# Refining a minibinder against a Trichomonas vaginalis KilA-N protein

The target was a KilA-N domain-containing protein from Trichomonas vaginalis.

Target sequence: MLDEIHRQEREEMENKLEAKDKSIQKRIPRSVPKGKEKNYKYMIYTEELENEEDRDMVMLHLVRRNNKSFYDLAKIYKSDRNWFYRENLPISMTPNEDVKQIVQDTLPQTHYDIKGCTILTFKEDLPLLKEKITEYFDNFKQAE

Starting binder sequence: SLPLRIANYVLNNPRSKVVEVDLRFRGHRIVEVYIYEDYAVLIDRAKGVNYLLDLVYEELYRIDSRGRVKEVGDIRLYKALRDLVRRLKAQ

All structures and binding outcomes here were computed, and none was measured in an experiment.

## 1. Positions 57 and 79

The first variant changed the binder from Y to A at position 57 and K to E at position 79, for a large loss of predicted affinity against the starting design, the initial reference. No reliable complex emerged. Binder Y57, in a loop, had only grazed target P108. Binder K79, in the second helix, had formed a salt bridge with target D56, hydrogen-bonded to the E53 backbone and rested against M57 and F122. A negative charge beside D56 was the likelier culprit, though the pair could not be separated.

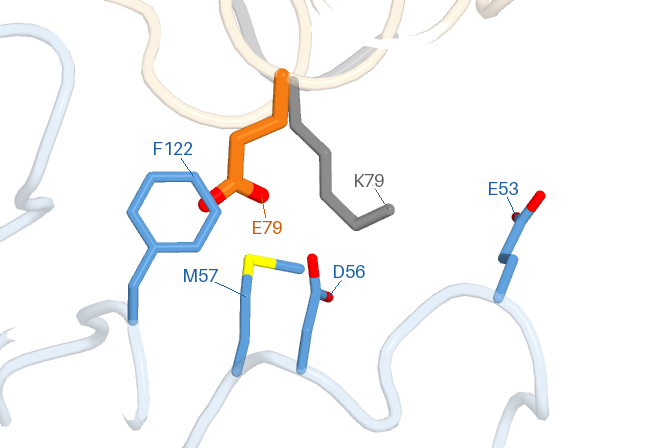
K to E at position 79, overlaid on the reference pose near target E53, D56, M57 and F122, with the old side chain gray, the new one orange and target residues blue. The close-ups each come from a single predicted structure, whose polar contacts are dashed; the text counts only contacts that most of the models share.

## 2. Positions 58 and 78

The short version for E to H at position 58 with Y to S at position 78: much worse predicted binding. Binder E58, on a strand, had hydrogen-bonded to target T110 and H111, while helical Y78 lay against both of those and F122. The model could not place the variant with confidence, and either substitution might have been responsible.

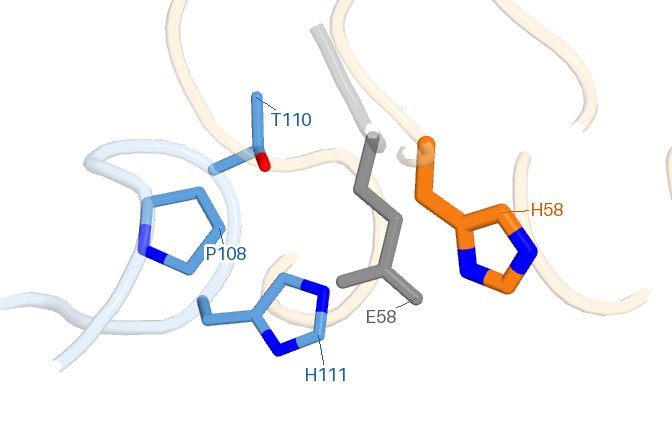
E to H at position 58, overlaid on the reference pose near target P108, T110 and H111.

## 3. Positions 76 and 82

After R to Q at position 76 and R to S at position 82, predicted binding deteriorated sharply. Binder R76 had formed a salt bridge with target D54, and R82 another with D56 while also contacting F122. Removing both positive charges probably weakened the attraction to this acidic loop, and no dependable pose remained.

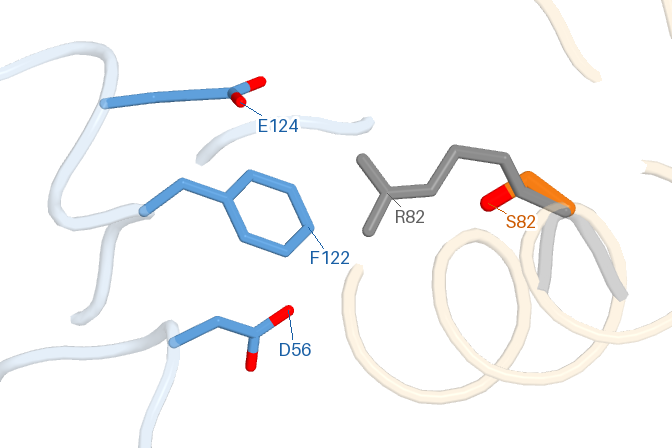
R to S at position 82, overlaid on the reference pose near target D56, F122 and E124.

## 4. Positions 74 and 75

With D to E at position 74 and I to V at position 75, modelled binding trailed the reference by a wide margin, and the pose was uncertain. Binder D74 had merely brushed target Q109, but I75 had nestled among target M57, T110, H111, Y112, L120, T121 and F122. Valine, one carbon shorter, may have underfilled that pocket, although the longer acid next door could also have interfered.

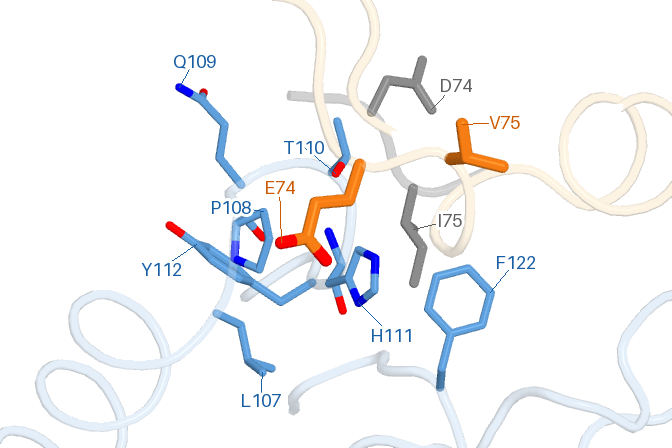
I to V at position 75 and D to E at position 74, overlaid on the reference pose near target Q109, H111, Y112 and F122.

## 5. Positions 59 and 60

The variant with E to P at position 59 and L to F at position 60 was flagged by the prediction as looser than the reference. Both binder residues had only skimmed target T110. F60 now leaned on it, and P59 lightly touched target E9 and M13, but binder E58 lost its packing against H111. Proline lacks a backbone NH and suits strands poorly, so it may have distorted this one.

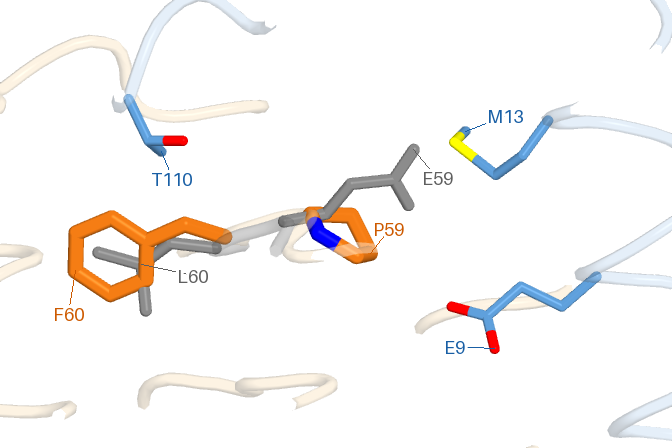
E to P at position 59 and L to F at position 60 near target E9, M13 and T110, with the old binder overlaid on the new pose.

## 6. Position 78

The variant with Y to E at position 78 was predicted to bind far worse. The binder's aromatic ring had covered target T110, H111 and F122, and with glutamate there the model found no convincing complex. A negative charge plausibly suited this partly nonpolar surface badly, especially with acidic target residues nearby.

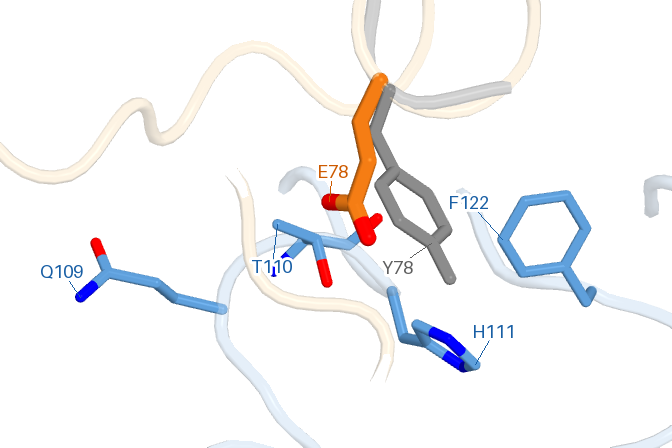
Y to E at position 78, overlaid on the reference pose near target T110, H111 and F122.

## 7. Positions 75 and 82

Combining I to H at position 75 with R to A at position 82 gave a steep drop in predicted affinity. Histidine offered a polar ring to the target pocket around M57, L120 and F122, while alanine could not replace the binder's salt bridge from R82 to target D56. Either could have explained the lack of a trustworthy pose.

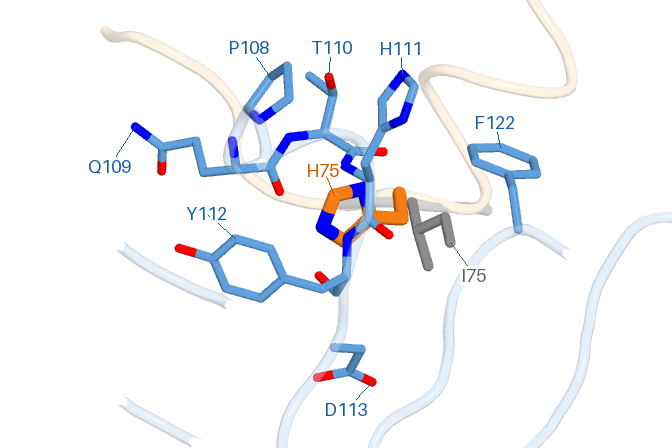
I to H at position 75, overlaid on the reference pose near target H111, Y112, D113 and F122.

## 8. Position 54

For D to M at position 54, the verdict was better predicted binding. Binder D54, on a strand, had made no stable contact with the target. M54 just reached target E9, and binder R76 gained packing against target L120. These small changes did not fully explain the gain, though removing an acid near E9 may have eased repulsion. This variant became the reference.

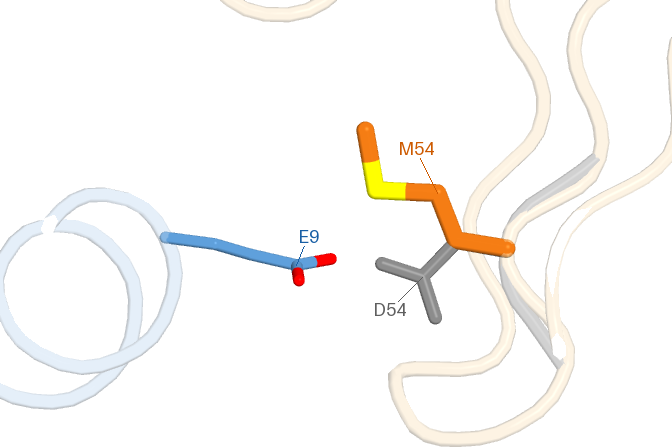
D to M at position 54 near target E9, with the old binder overlaid on the new pose.

## 9. Positions 57 and 78

After Y to N at position 57 and Y to G at position 78, predicted binding remained comparable. Binder Y57, by now lying against target E9 and M13, gave way to an asparagine that grazed P108. G78 lost the ring's contact with target F122 and scarcely reached T110. Binder L60 settled against T110, but R76 left L120, K79 left M57, and R82 lost its salt bridge to D56.

The contacts did not explain why so much loss was tolerated. The result did suggest that glutamate at position 78 had been harmful for what it added, more than for the missing ring. The reference was kept.

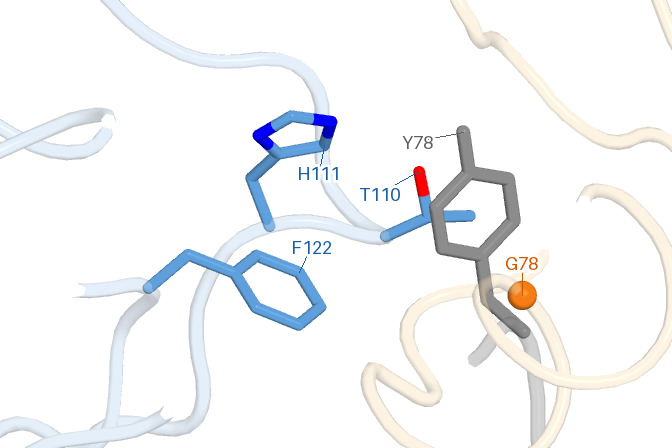
Y to G at position 78 near target T110, H111 and F122.

## 10. Positions 57 and 79

With Y to L at position 57 and K to L at position 79, computed binding fell far behind the reference, and no clear pose formed. Leucine could offer nonpolar contact to target M57 and F122, but none of binder K79's bonds to D56 and the E53 backbone. Since binder Y57 had just been replaced without evident cost, suspicion fell mainly on position 79.

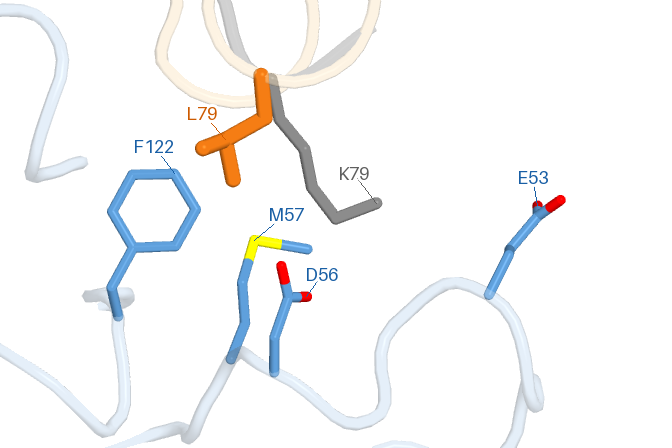
K to L at position 79, overlaid on the reference pose near target E53, D56, M57 and F122.

## 11. Position 79

K to I at position 79 was flagged in the modelling as much looser than the reference. This substitution alone left the model unable to settle on a complex. Binder K79 appeared to do two jobs: its carbon chain lay along target M57 and F122, and its charged tip engaged D56 and the E53 backbone. Isoleucine supplied only the nonpolar part.

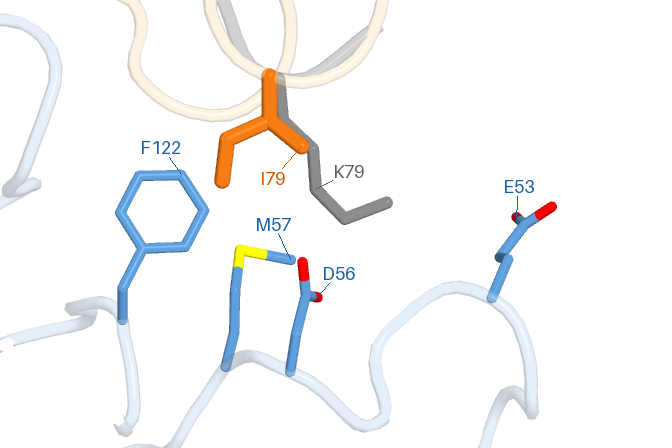
K to I at position 79, overlaid on the reference pose near target E53, D56, M57 and F122.

## 12. Positions 58 and 71

The variant with E to S at position 58 and E to Y at position 71 was predicted to bind better. Binder S58 kept the hydrogen bonds to target T110 and H111, fitted against H111 and shed the negative charge that had sat near target E124. Y71, on another binder strand, rested on target Q109, which glutamate had hardly reached.

Binder Y9 and E37 also gained contacts with target I5 and H6, respectively, while R76 lost L120. Less repulsion and better packing could both have helped, so neither substitution took sole credit. Both entered the reference.

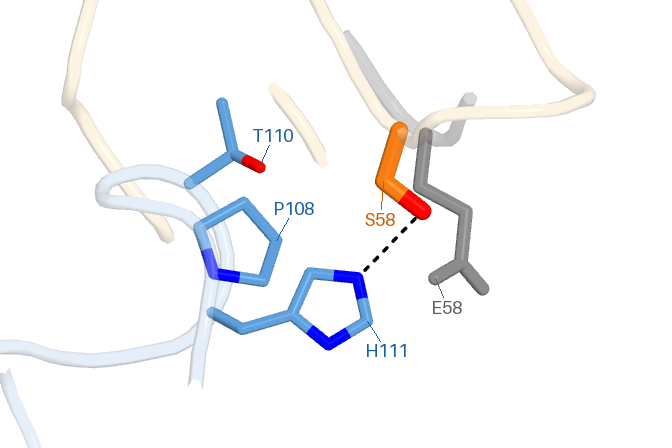
E to S at position 58 near target P108, T110 and H111.

## 13. Positions 5 and 61

R to I at position 5 together with Y to K at position 61 produced a large predicted loss of affinity. Binder R5, in the first helix, had hydrogen-bonded to target Q8, and Y61, on a strand, to target K16. Neither replacement held a contact, and binder L2, I6 and Y9 lost their packing near target I5 and Q8. The binder's first helix seemed to have loosened from the target, and a lysine facing K16 may have added repulsion.

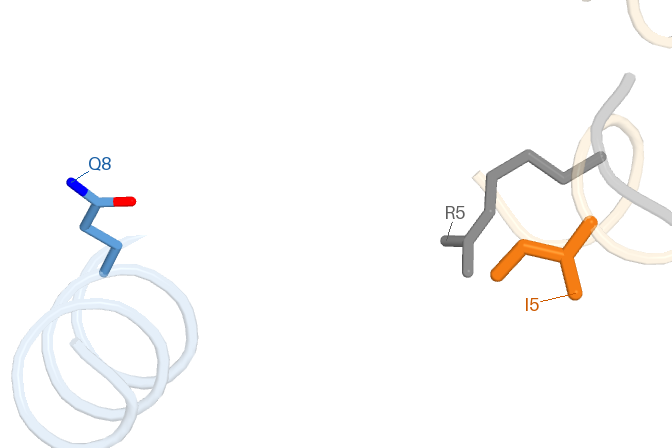
R to I at position 5 near target Q8.

## 14. Positions 2 and 57

In short, L to V at position 2 with Y to N at position 57 left predicted binding about the same. Binder L2 had lain against target Q8, E9 and E12, and Y57 against E9, R10 and M13. V2 made no lasting contact, N57 only brushed target P108, and binder E37 and E59 lost their contacts with H6 and M13. These particular contacts apparently contributed little. The reference stayed unchanged.

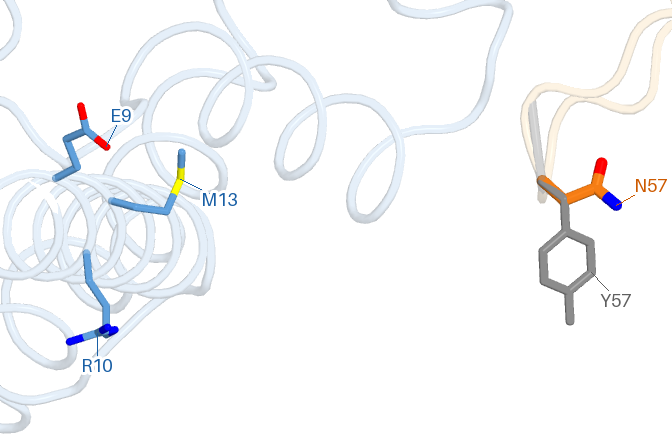
Y to N at position 57 near target E9, R10 and M13.

## 15. Positions 76 and 79

After R to L at position 76 and K to Y at position 79, modelled binding deteriorated severely, with no credible pose. The binder gave up the charges that had paired with target D54 and D56. As with the earlier replacements of K79, losing positive charge beside the acidic loop was a plausible cause.

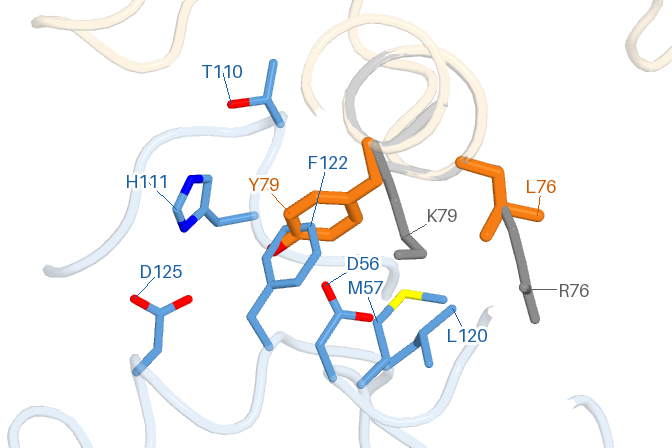
K to Y at position 79 and R to L at position 76, overlaid on the reference pose near target D56, M57, L120 and F122.

## 16. Positions 39 and 74

With Y to R at position 39 and D to G at position 74, predicted binding surpassed that of the reference. Binder Y39, on a strand, had hydrogen-bonded to target H6 and E9, whereas R39 had no steady partner. In the loop before the second helix, D74 had held no contact, but G74 formed a backbone-to-backbone hydrogen bond with target Q109.

Binder I75 left target T110 and gained packing and a backbone hydrogen bond with D113. S58 reached target P108, while Y57 left E9. Glycine's flexibility may have let the loop seat more closely, but both substitutions also made the binder's net charge more positive, and neither was tested alone. Both were carried forward.

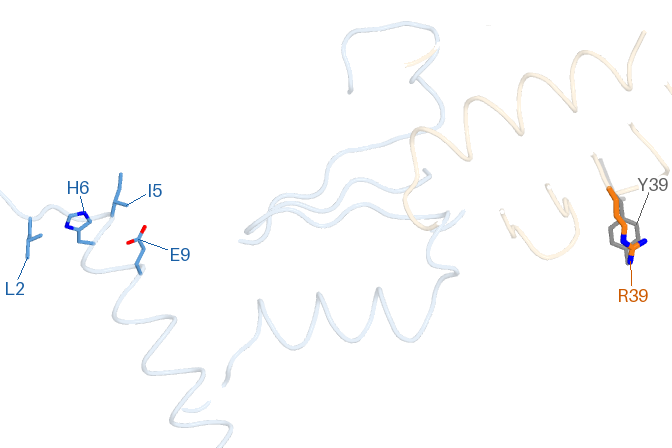
Y to R at position 39 near target L2, I5, H6 and E9.

## 17. Positions 75 and 78

The variant with I to D at position 75 and Y to Q at position 78 was flagged by the prediction as far looser, and its pose was unresolved. Aspartate would have buried a charge among target M57, L120 and F122, close to acidic D113. That seemed a greater liability than losing binder Y78's contacts with T110 and F122, though the two were not separated.

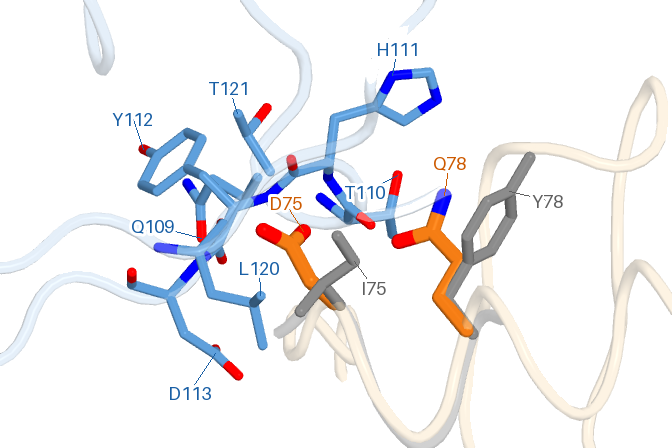
I to D at position 75 and Y to Q at position 78, overlaid on the reference pose near target T110, Y112, D113 and L120.

## 18. Position 75

The variant with I to N at position 75 was expected to bind much worse. Binder N75 retained most of isoleucine's contacts, losing target T121 and adding a hydrogen bond to the L120 backbone. Binder Y57 regained target E9, while K79 lost its packing against D56. The extra hydrogen bond apparently did not repay the cost of taking an amide out of water and into a largely nonpolar pocket.

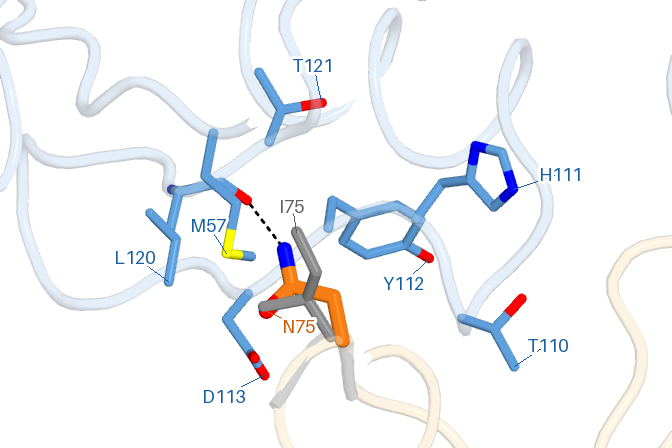
I to N at position 75 near target M57, Y112, D113, L120 and T121, with the old binder overlaid on the new pose.

## 19. Position 75

I to Q at position 75 brought a large loss of predicted affinity. With this longer amide in place of the binder's isoleucine, the model gave no reliable pose. Polarity and shape both probably mismatched the pocket lined by target M57, Y112, L120 and F122.

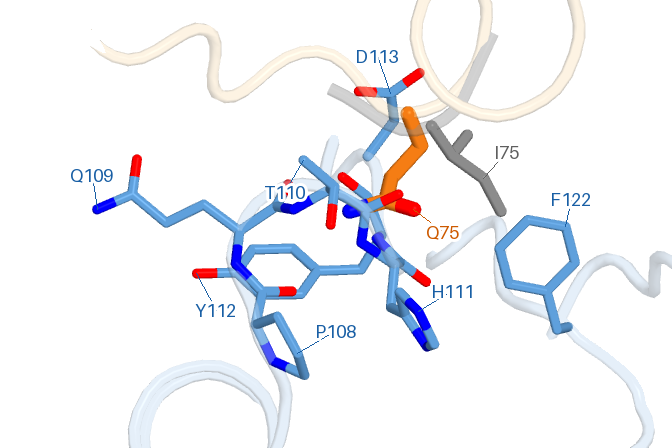
I to Q at position 75, overlaid on the reference pose near target H111, Y112, D113 and F122.

## The final design

The best design was variant 16, which had a confidently modelled interface and was predicted to bind far better than the start. It carried Y to R at position 39, D to M at position 54, E to S at position 58, E to Y at position 71 and D to G at position 74.

Final binder sequence: SLPLRIANYVLNNPRSKVVEVDLRFRGHRIVEVYIYEDRAVLIDRAKGVNYLLMLVYSELYRIDSRGRVKYVGGIRLYKALRDLVRRLKAQ

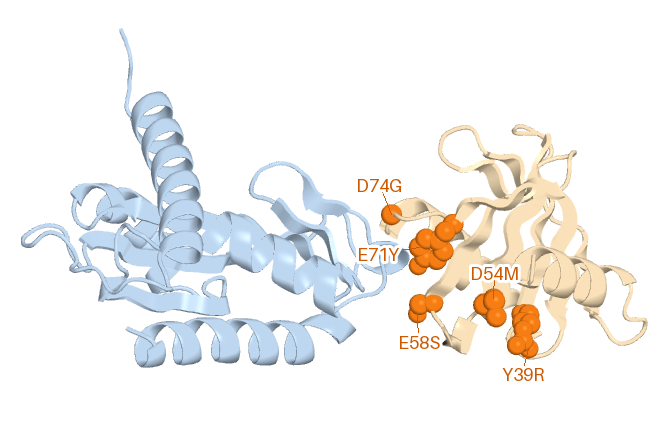
The whole final complex, with the target pale blue, the binder pale orange and side chains that differ from the start as orange spheres.

## What the target wanted from a binder

The predictions favored an interface centered on the binder's second helix. Position 75 called for isoleucine in the target pocket formed by M57, Y112, L120 and F122. Position 79 called for lysine, spanning target M57 and F122 to reach D56. Binder R76 and R82 added salt bridges to target D54 and D56, though they were only ever replaced alongside another residue. Binder Y78 covered target T110 and F122, but its ring appeared dispensable in one variant.

Along the target loop from P108 to H111, the favored binder had a small, neutral hydrogen-bonding residue at position 58, an aromatic at position 71 and glycine at position 74, each introduced as part of a pair. Every gain in predicted affinity removed at least one acid from the binder.

The predictions disfavored polar residues at binder position 75, an acid at position 78, loss of the charge at position 79 and possibly proline at position 59. Contacts from binder positions 2, 39 and 57 to the target's N-terminal region seemed expendable, but replacing R5 and Y61 together was predicted to be costly.